Fitting a nanobody to an acidic helical surface

A protein surface rich in aspartate and glutamate is awkward to bind. Its carboxylates are comfortable in water, and a binder that covers them must make up for the water it displaces while also fitting the nonpolar side chains between them. The target here, an HI0074 family nucleotidyltransferase substrate binding protein from Treponema, presents such a surface on its helices and neighboring loops. All structures and effects on binding below are computed, not measured.

Target sequence: MDNTQNIRWKQRFQNFEKAFLLLKEIVESKDDLSEYEAIVQEGIVQRFEYTFELAWKTLKDKMEFDGISFERISPKYVFKDAYKSKYIDDIDVWIEMTNSRNLMSHTYDSLKLPEILKNIKEEFYPEMLKIYNYFESEI

Starting nanobody: EVQLVESGGGLVQPGRSLTLSCAASGFDLYNYRSGWYRQAPGKQRELVAAIYVTVTTFADSVKGRFTISRDNAKNSIYLQMNSLRPEDTALYYCAASKIVMGLEYWGQGTQVTVSS

A model of the two together, with the target as the first chain:
């Protein structure tokens, strides 16, 4: 019984999937994201932030659907519980994504843009691909 | 104890193929970005290929000739090197990293020599 309109995490997954597939296309098209024009580089960061928000909220909704209750709702608390409950197998990258998202939301530093793009390509995006594959397997 | 063990290096004629293997112990390769770097005499060490999850990257000079894969059950990665050229001659190092945590592990290196 799979009725996406009646299941919260599946509804949010639809939005996550749209955002993720757009991010996937642009990130996978180049081995070095710094080769994109500056406005595209900024777009990648903005797309990453939006996709990350959908990812952790979808994960929270899936865990609640499975019967997990949260005492506090924030990305870091969700990831800690997800790691304990085996929804993710590597918390380190998820915590660093959270830290990087917070920096991008408050100030944009052109000296940090190359490092952020490198981390997106090399570690953040592959970790999001893992959770995307997990959600897809659960639909 | 963390360890990376390379194998498969050697002397090979131009145009031939060679497969490098790297077996990891003490940690799970699936959770690390891993791959190969190479260093020719007088040159800086350079990335050859890397894989994390299913995401791969390659140096421009090897695209189309080299492929990389991971076998999770054997906790190993493989570099398939086809159409080898003399300029591929180098000491090849297996490496695994989680850069956001400052973690980096290296093998001892294996020599690949492409020569008539």
């Amino acid at each position: 019984m799979d009725n996406t309109q009646n299941i919260r995490w599946k509804q949010r997954f639809q939005n996550f999937e749209k955002a993720f597939l757009l991010l996937k296309e642009i990130v996978e098209s180049k081995d070095d994201l710094s080769e994109y024009e500056a406005i595209v580089q900024e777009g990648i960061v903005q797309r990453f932030e939006y996709t990350f928000e959908l990812a952790w909220k979808t994960l929270k909704d899936k865990m609640e659907f499975d019967g997990i209750s949260f005492e506090r709702i924030s990305p870091k608390y969700v990831f800690k519980d997800a790691y304990k409950s085996k929804y993710i197998d590597d918390i380190d990258v998820w915590i660093e994504m959270t830290n990087s998202r917070n920096l991008m939301s408050h100030t944009y530093d052109s000296l940090k843009l190359p490092e952020i793009l490198k981390n997106i390509k090399e570690e953040f995006y592959p970790e999001m691909l893992k959770i995307y594959n997990y959600f897809e397997s659960e639909i | 104890e963390v360890q990376l063990v390379e194998s498969g290096g050697g002397l090979v004629q131009p145009g031939r193929s060679l497969t490098l293997s790297c077996a990891a112990s003490g940690f799970d390769l699936y959770n690390y970005r891993s791959g190969w770097y190479r260093q020719a005499p007088g040159k800086q060490r350079e990335l050859v290929a890397a894989i994390y999850v299913t995401v791969t990257t390659f140096a421009d000079s090897v695209k189309g000739r080299f492929t990389i894969s991971r076998d999770n059950a054997k906790n190993s990665i493989y570099l398939q090197m086809n159409s080898l050229r003399p300029e591929d001659t180098a000491l090849y190092y297996c490496a695994a990293s989680k850069i956001v945590m400052g973690l980096e592990y290296w093998g001892q290196g294996t020599q690949v020599t492409v020569s008539s």

Residues are numbered sequentially along each chain, not by an antibody scheme. At the start, the binder's CDR1 loop meets target E122 and K130, CDR2 covers the area around target P126 and reaches D31, and CDR3 lies against target D90, D92, V93, E96 and E123. Each design mutates the current lead, initially this nanobody, and is ranked against it.

Assume V53I/V100D is introduced. Does binding to the target drop?

Prediction: Yes, sharply. Binder V53 in CDR2 rests on target P126, L129 and K130, and binder V100 in CDR3 on target V93 and E96. The variant has no reliable placement. Aspartate may be repelled by its acidic surroundings, or isoleucine may crowd its site, but the two effects cannot be separated.

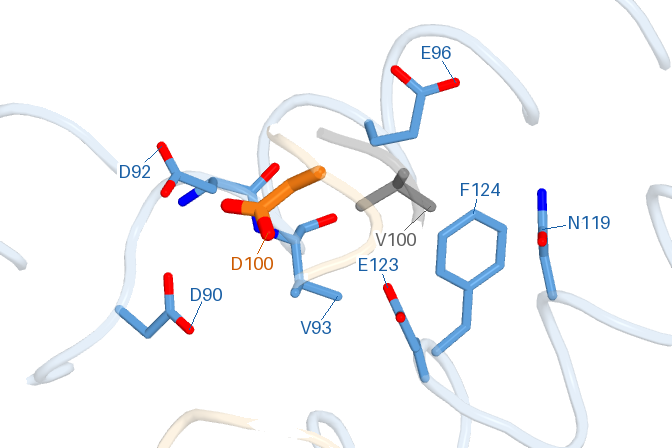
V100D overlaid on the earlier pose near target V93, E96 and E123, with the old side chain gray, the new one orange and target residues blue. Here and below, any dashes link polar atoms that lie close in one sampled model; the description keeps to bonds found in a majority of the models.

Would S97I hurt the binder's grip on the target?

Prediction: Yes, it would weaken binding greatly. Binder S97 in CDR3 has no consistent target contact, so lost contacts do not explain why the variant cannot be placed with confidence.

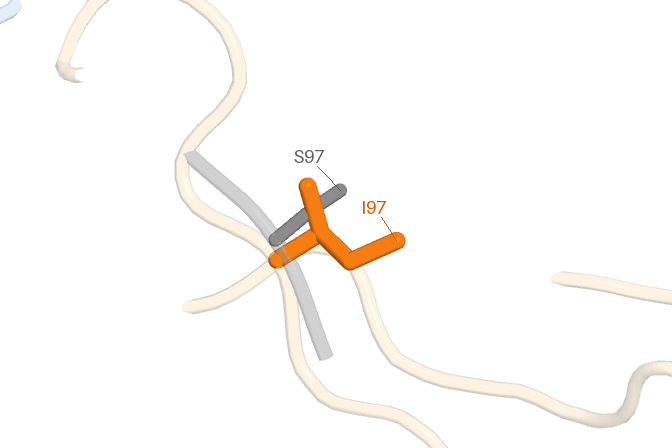
S97I, with no target residue close enough to draw.

Is N31K bad news for binding?

Prediction: Yes, binding suffers badly. Binder N31 in CDR1 hydrogen-bonds to target K130, and with lysine no dependable complex emerges. Lysine cannot accept that bond and probably brings two positive charges together.

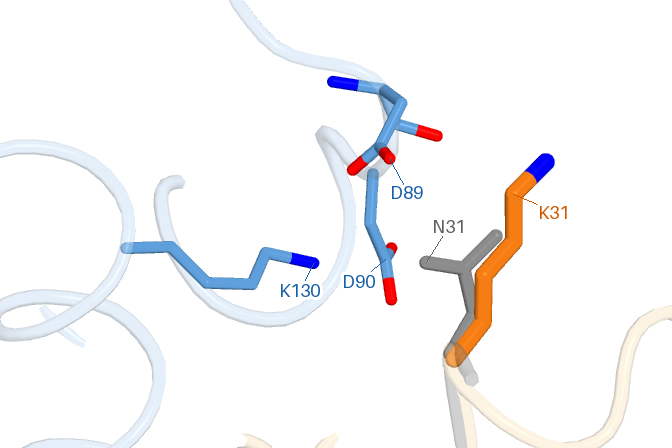
N31K overlaid on the earlier pose near target D89, D90 and K130.

Should M101R be avoided?

Prediction: No, it boosts binding, and this design becomes the current lead. Binder M101 in CDR3 lies against target D92. Arginine keeps that contact and adds a salt bridge, the likely source of the gain. Elsewhere, binder K63 settles against target D31, while binder D60 comes near the like-charged target E35.

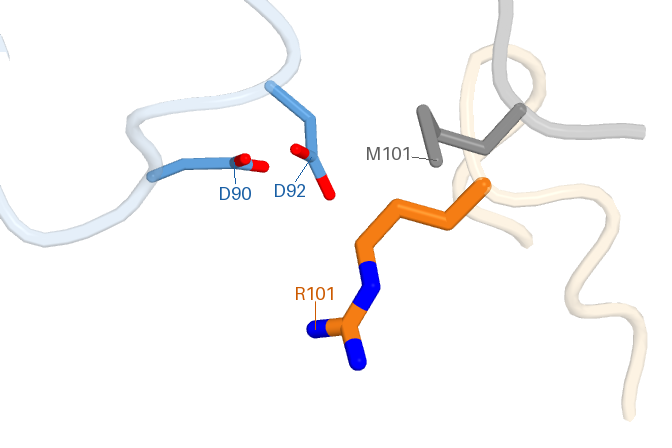
M101R beside target D90 and D92.

What happens to binding when the binder carries T54L?

Prediction: Binding probably deteriorates severely. Binder T54 in CDR2 only grazes target L129, yet the leucine variant finds no convincing fit. The contacts leave this unexplained, though a larger side chain might disturb the loop.

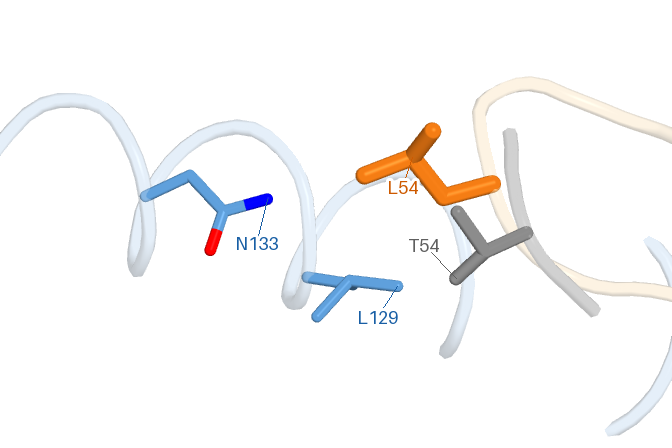
T54L beside target L129 and N133.

Assume Y52F is introduced. Does binding drop?

Prediction: Yes, steeply. Binder Y52 in CDR2 lies across target E123, P126 and E127 and hydrogen-bonds to E127. Phenylalanine still touches the first two but loses E127 entirely. Since only the hydroxyl is removed, its bond to the carboxylate appears to matter a great deal.

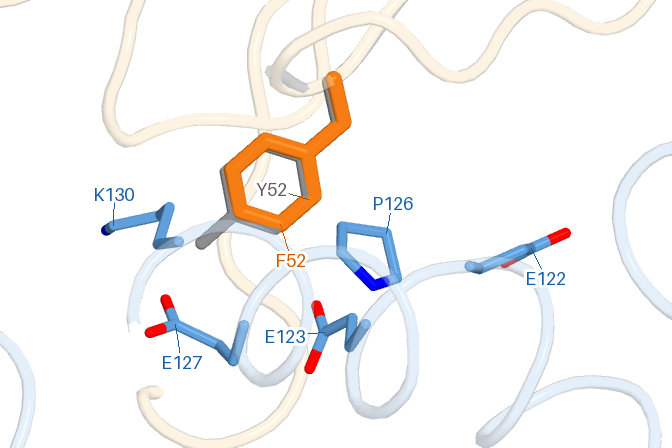
Y52F beside target E123, P126 and E127.

Would Y52N loosen the binder's grip?

Prediction: Yes, by a wide margin. Asparagine keeps contact with target P126 and hydrogen-bonds to the backbone of target E122, but gives up tyrosine's contacts with E123 and E127. Binder T57 also stops resting on target D31. A short polar group seems unable to replace tyrosine's reach.

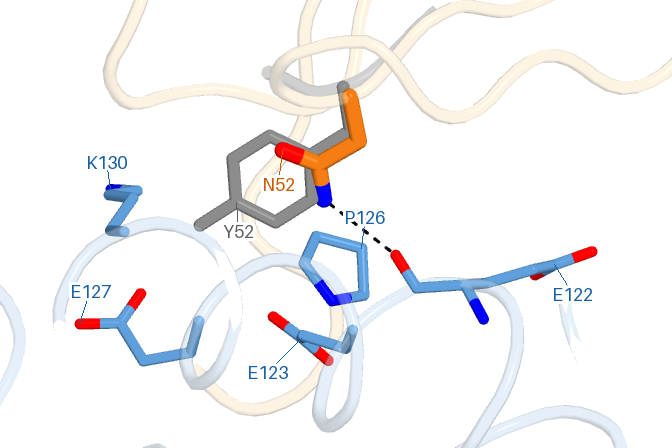
Y52N beside target E122, P126 and E127.

Is F58D bad news for binding?

Prediction: Yes, binding suffers. Binder F58 in CDR2 hydrogen-bonds to target D31 through its backbone, as does the aspartate. However, framework residue K63 of the binder loses its packing against D31. The added negative charge may repel that target carboxylate or draw the lysine away.

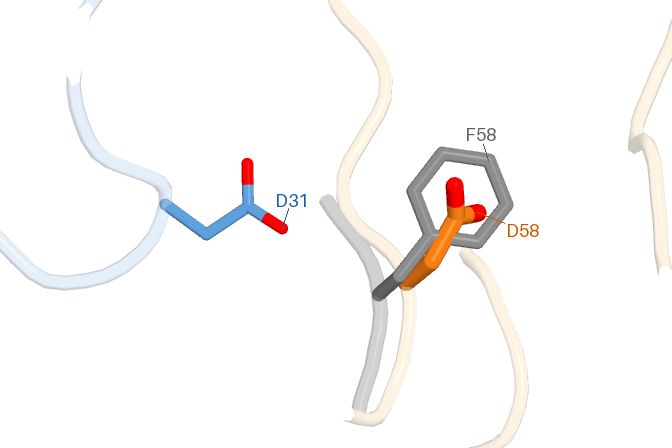
F58D beside target D31.

Should Y30N be avoided?

Prediction: No, it strengthens binding, and Y30N joins M101R in the current lead. Binder Y30 in CDR1 leans on target K130, whereas asparagine only brushes target D89 and K130. Binder D60 is no longer close to target E35, and binder K63 loses its packing on target D31. Reduced repulsion may help, but the contacts do not clearly explain the gain.

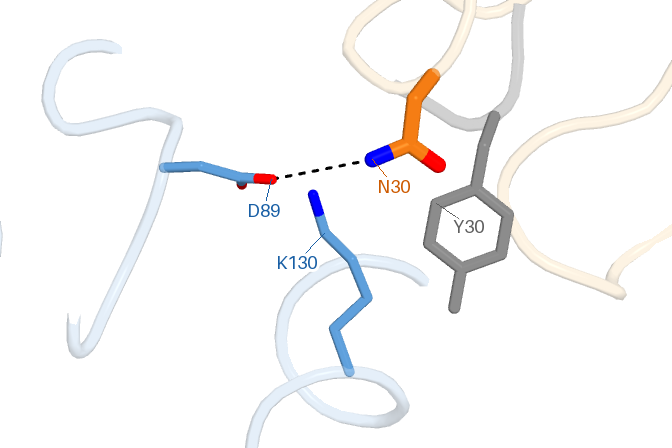
Y30N beside target D89 and K130.

What happens to binding when the binder carries R33P?

Prediction: Binding probably deteriorates greatly. Binder R33 in CDR1 lies against target E122 and forms a salt bridge with it. With proline the nanobody sits differently, and this residue merely skims target V40. Both the lost charge and proline's backbone constraint could contribute.

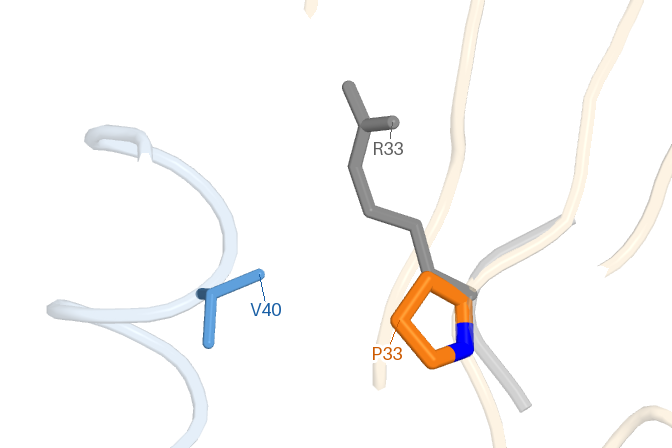
R33P near target V40, with the old binder overlaid on the new pose.

Assume S97I is introduced, now alongside Y30N and M101R. Does binding drop?

Prediction: Yes, it drops. Serine and isoleucine each make only glancing contact with target E123, so the interface again offers no clear reason.

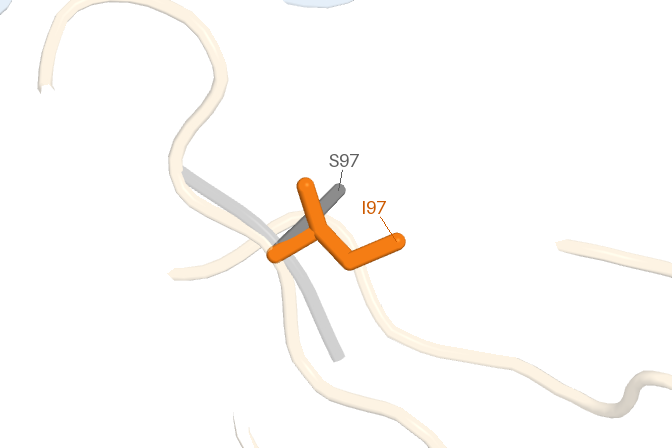
S97I, with no target residue near enough to show.

Would I99Y hurt the binder's grip?

Prediction: Yes, it would weaken binding. Binder I99 in CDR3 nestles against target E122 and E123, and its backbone hydrogen-bonds to E123. Tyrosine retains the backbone bond but loses the packing, suggesting that its rigid ring fits these glutamates poorly.

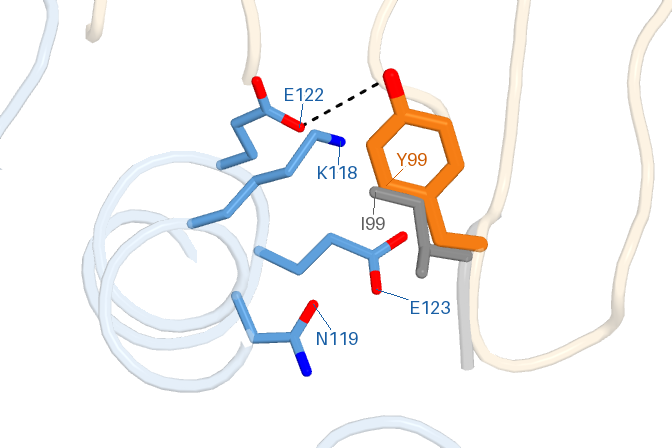
I99Y beside target K118, N119, E122 and E123.

Is V53N bad news for binding?

Prediction: Yes, binding suffers heavily. Binder V53 covers target P126, L129 and K130, and the asparagine variant has no trustworthy bound arrangement. Proline, leucine and the lysine's carbon chain offer a nonpolar patch, where an amide would probably shed water without finding new partners.

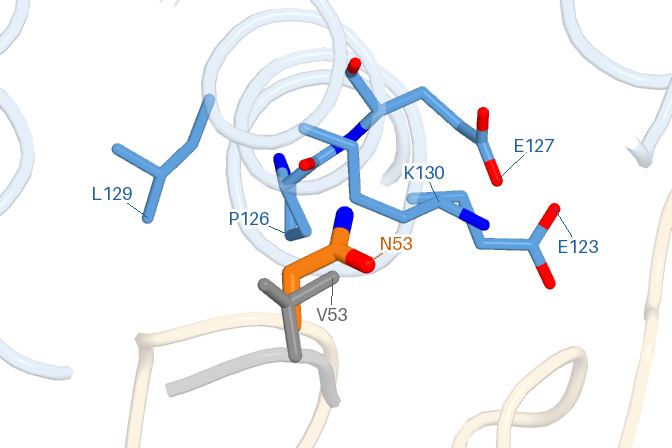
V53N overlaid on the earlier pose near target P126, L129 and K130.

Should V100K be avoided?

Prediction: Yes, binding falls sharply. Binder V100 fits against target D92, V93 and E96, with a backbone hydrogen bond to target E123. With lysine, the binder's position becomes uncertain. Despite the nearby acids, this spot seems to suit a compact nonpolar side chain.

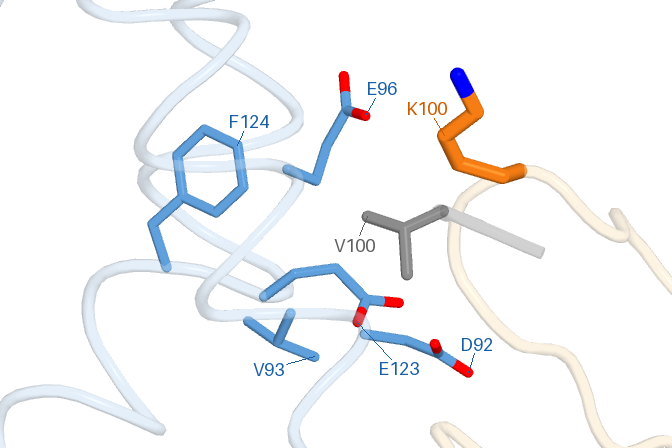
V100K beside target D92, V93, E96 and F124.

What happens to binding when the binder carries S97I/I99R?

Prediction: Binding probably improves, and both mutations enter the current lead. Binder I97, like the serine, hardly reaches target E123. Binder R99 keeps isoleucine's packing and backbone bond with target E123, trades packing on E122 for a salt bridge, and hydrogen-bonds to target N119. It also lies against target K118 despite their like charges. Elsewhere, binder N31 gains contact with target D90, and binder K98 gains a salt bridge to target D92.

Because S97I alone lowers predicted binding in the same background, arginine is the likely source of the gain. I99R is not tried alone, so the two could also cooperate.

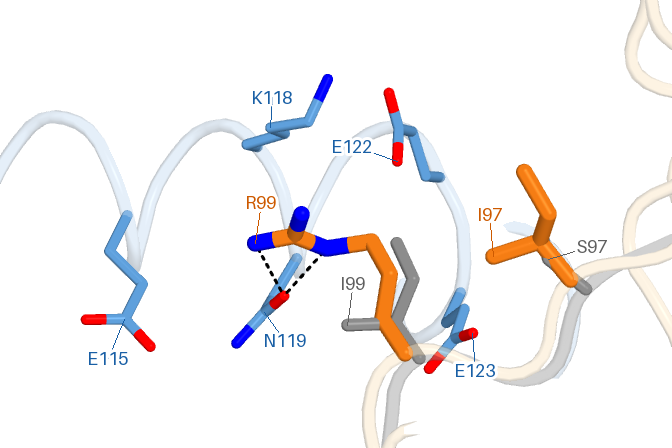
S97I/I99R with target K118, N119, E122 and E123.

Assume Y52S/V100R is introduced. Does binding drop?

Prediction: Yes, drastically, and no credible complex results. Serine removes the ring and hydroxyl that reach target E127, while arginine puts a long charged chain where valine meets target V93. The single mutations at these positions suggest that either could be responsible.

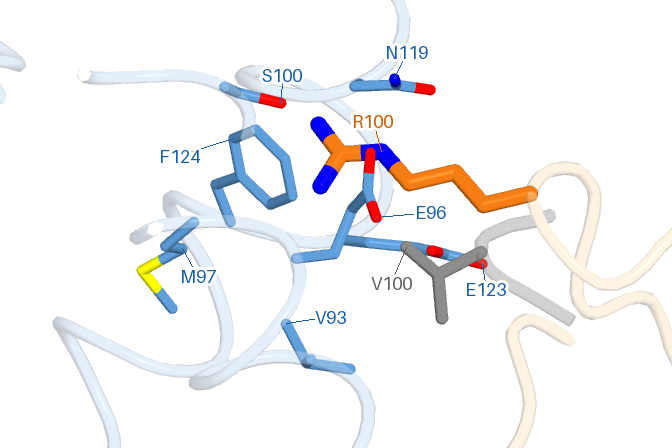
V100R overlaid on the earlier pose near target V93, E96 and F124.

Would T57S hurt the binder's grip?

Prediction: No, binding should hold about steady. Binder T57 in CDR2 touches target D31 and serine does too, so threonine's methyl group appears dispensable. The current lead keeps T57.

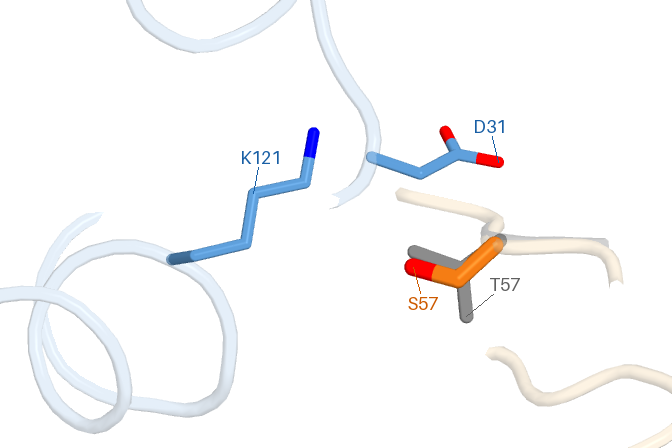
T57S beside target D31 and K121.

The best design overall carries Y30N/S97I/I99R/M101R. Its predicted binding is far better than that of the starting nanobody, although confidence in the modelled interface is only moderate.

Final sequence: EVQLVESGGGLVQPGRSLTLSCAASGFDLNNYRSGWYRQAPGKQRELVAAIYVTVTTFADSVKGRFTISRDNAKNSIYLQMNSLRPEDTALYYCAAIKRVRGLEYWGQGTQVTVSS

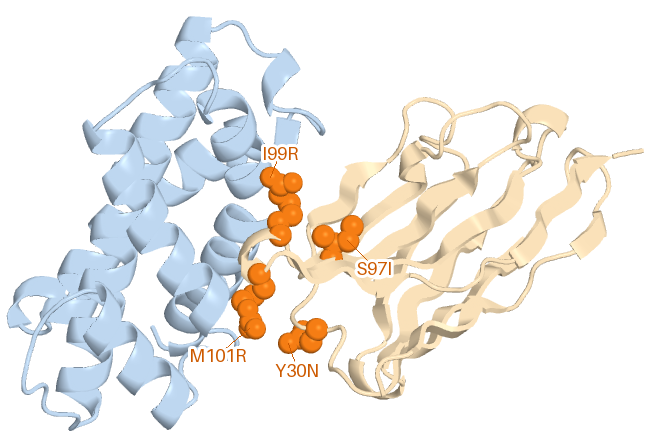
The final complex, with the target pale blue, the binder pale orange and side chains that differ from the start as orange spheres.

Against this target, the predictions favor positive side chains placed where they can pair with particular carboxylates. Binder R33 and R99 pair with target E122, binder K98 with target D90 and D92, binder R101 with target D92, and binder K63 with target D31. Among these charges, the predictions favor compact nonpolar valines at binder positions 53 and 100, facing target P126 and V93 respectively, and a tyrosine at 52 whose hydroxyl reaches target E127. Asparagines suit binder positions 30 and 31, both hydrogen-bonding to target D89 in the final model, while position 57 accepts threonine or serine.

The predictions disfavor adding positive charge indiscriminately, as lysine at binder position 31 or 100 shows. They also argue against replacing binder Y52, and against proline at 33, asparagine at 53, leucine at 54, aspartate at 58, tyrosine at 99, and isoleucine at 97 without arginine at 99.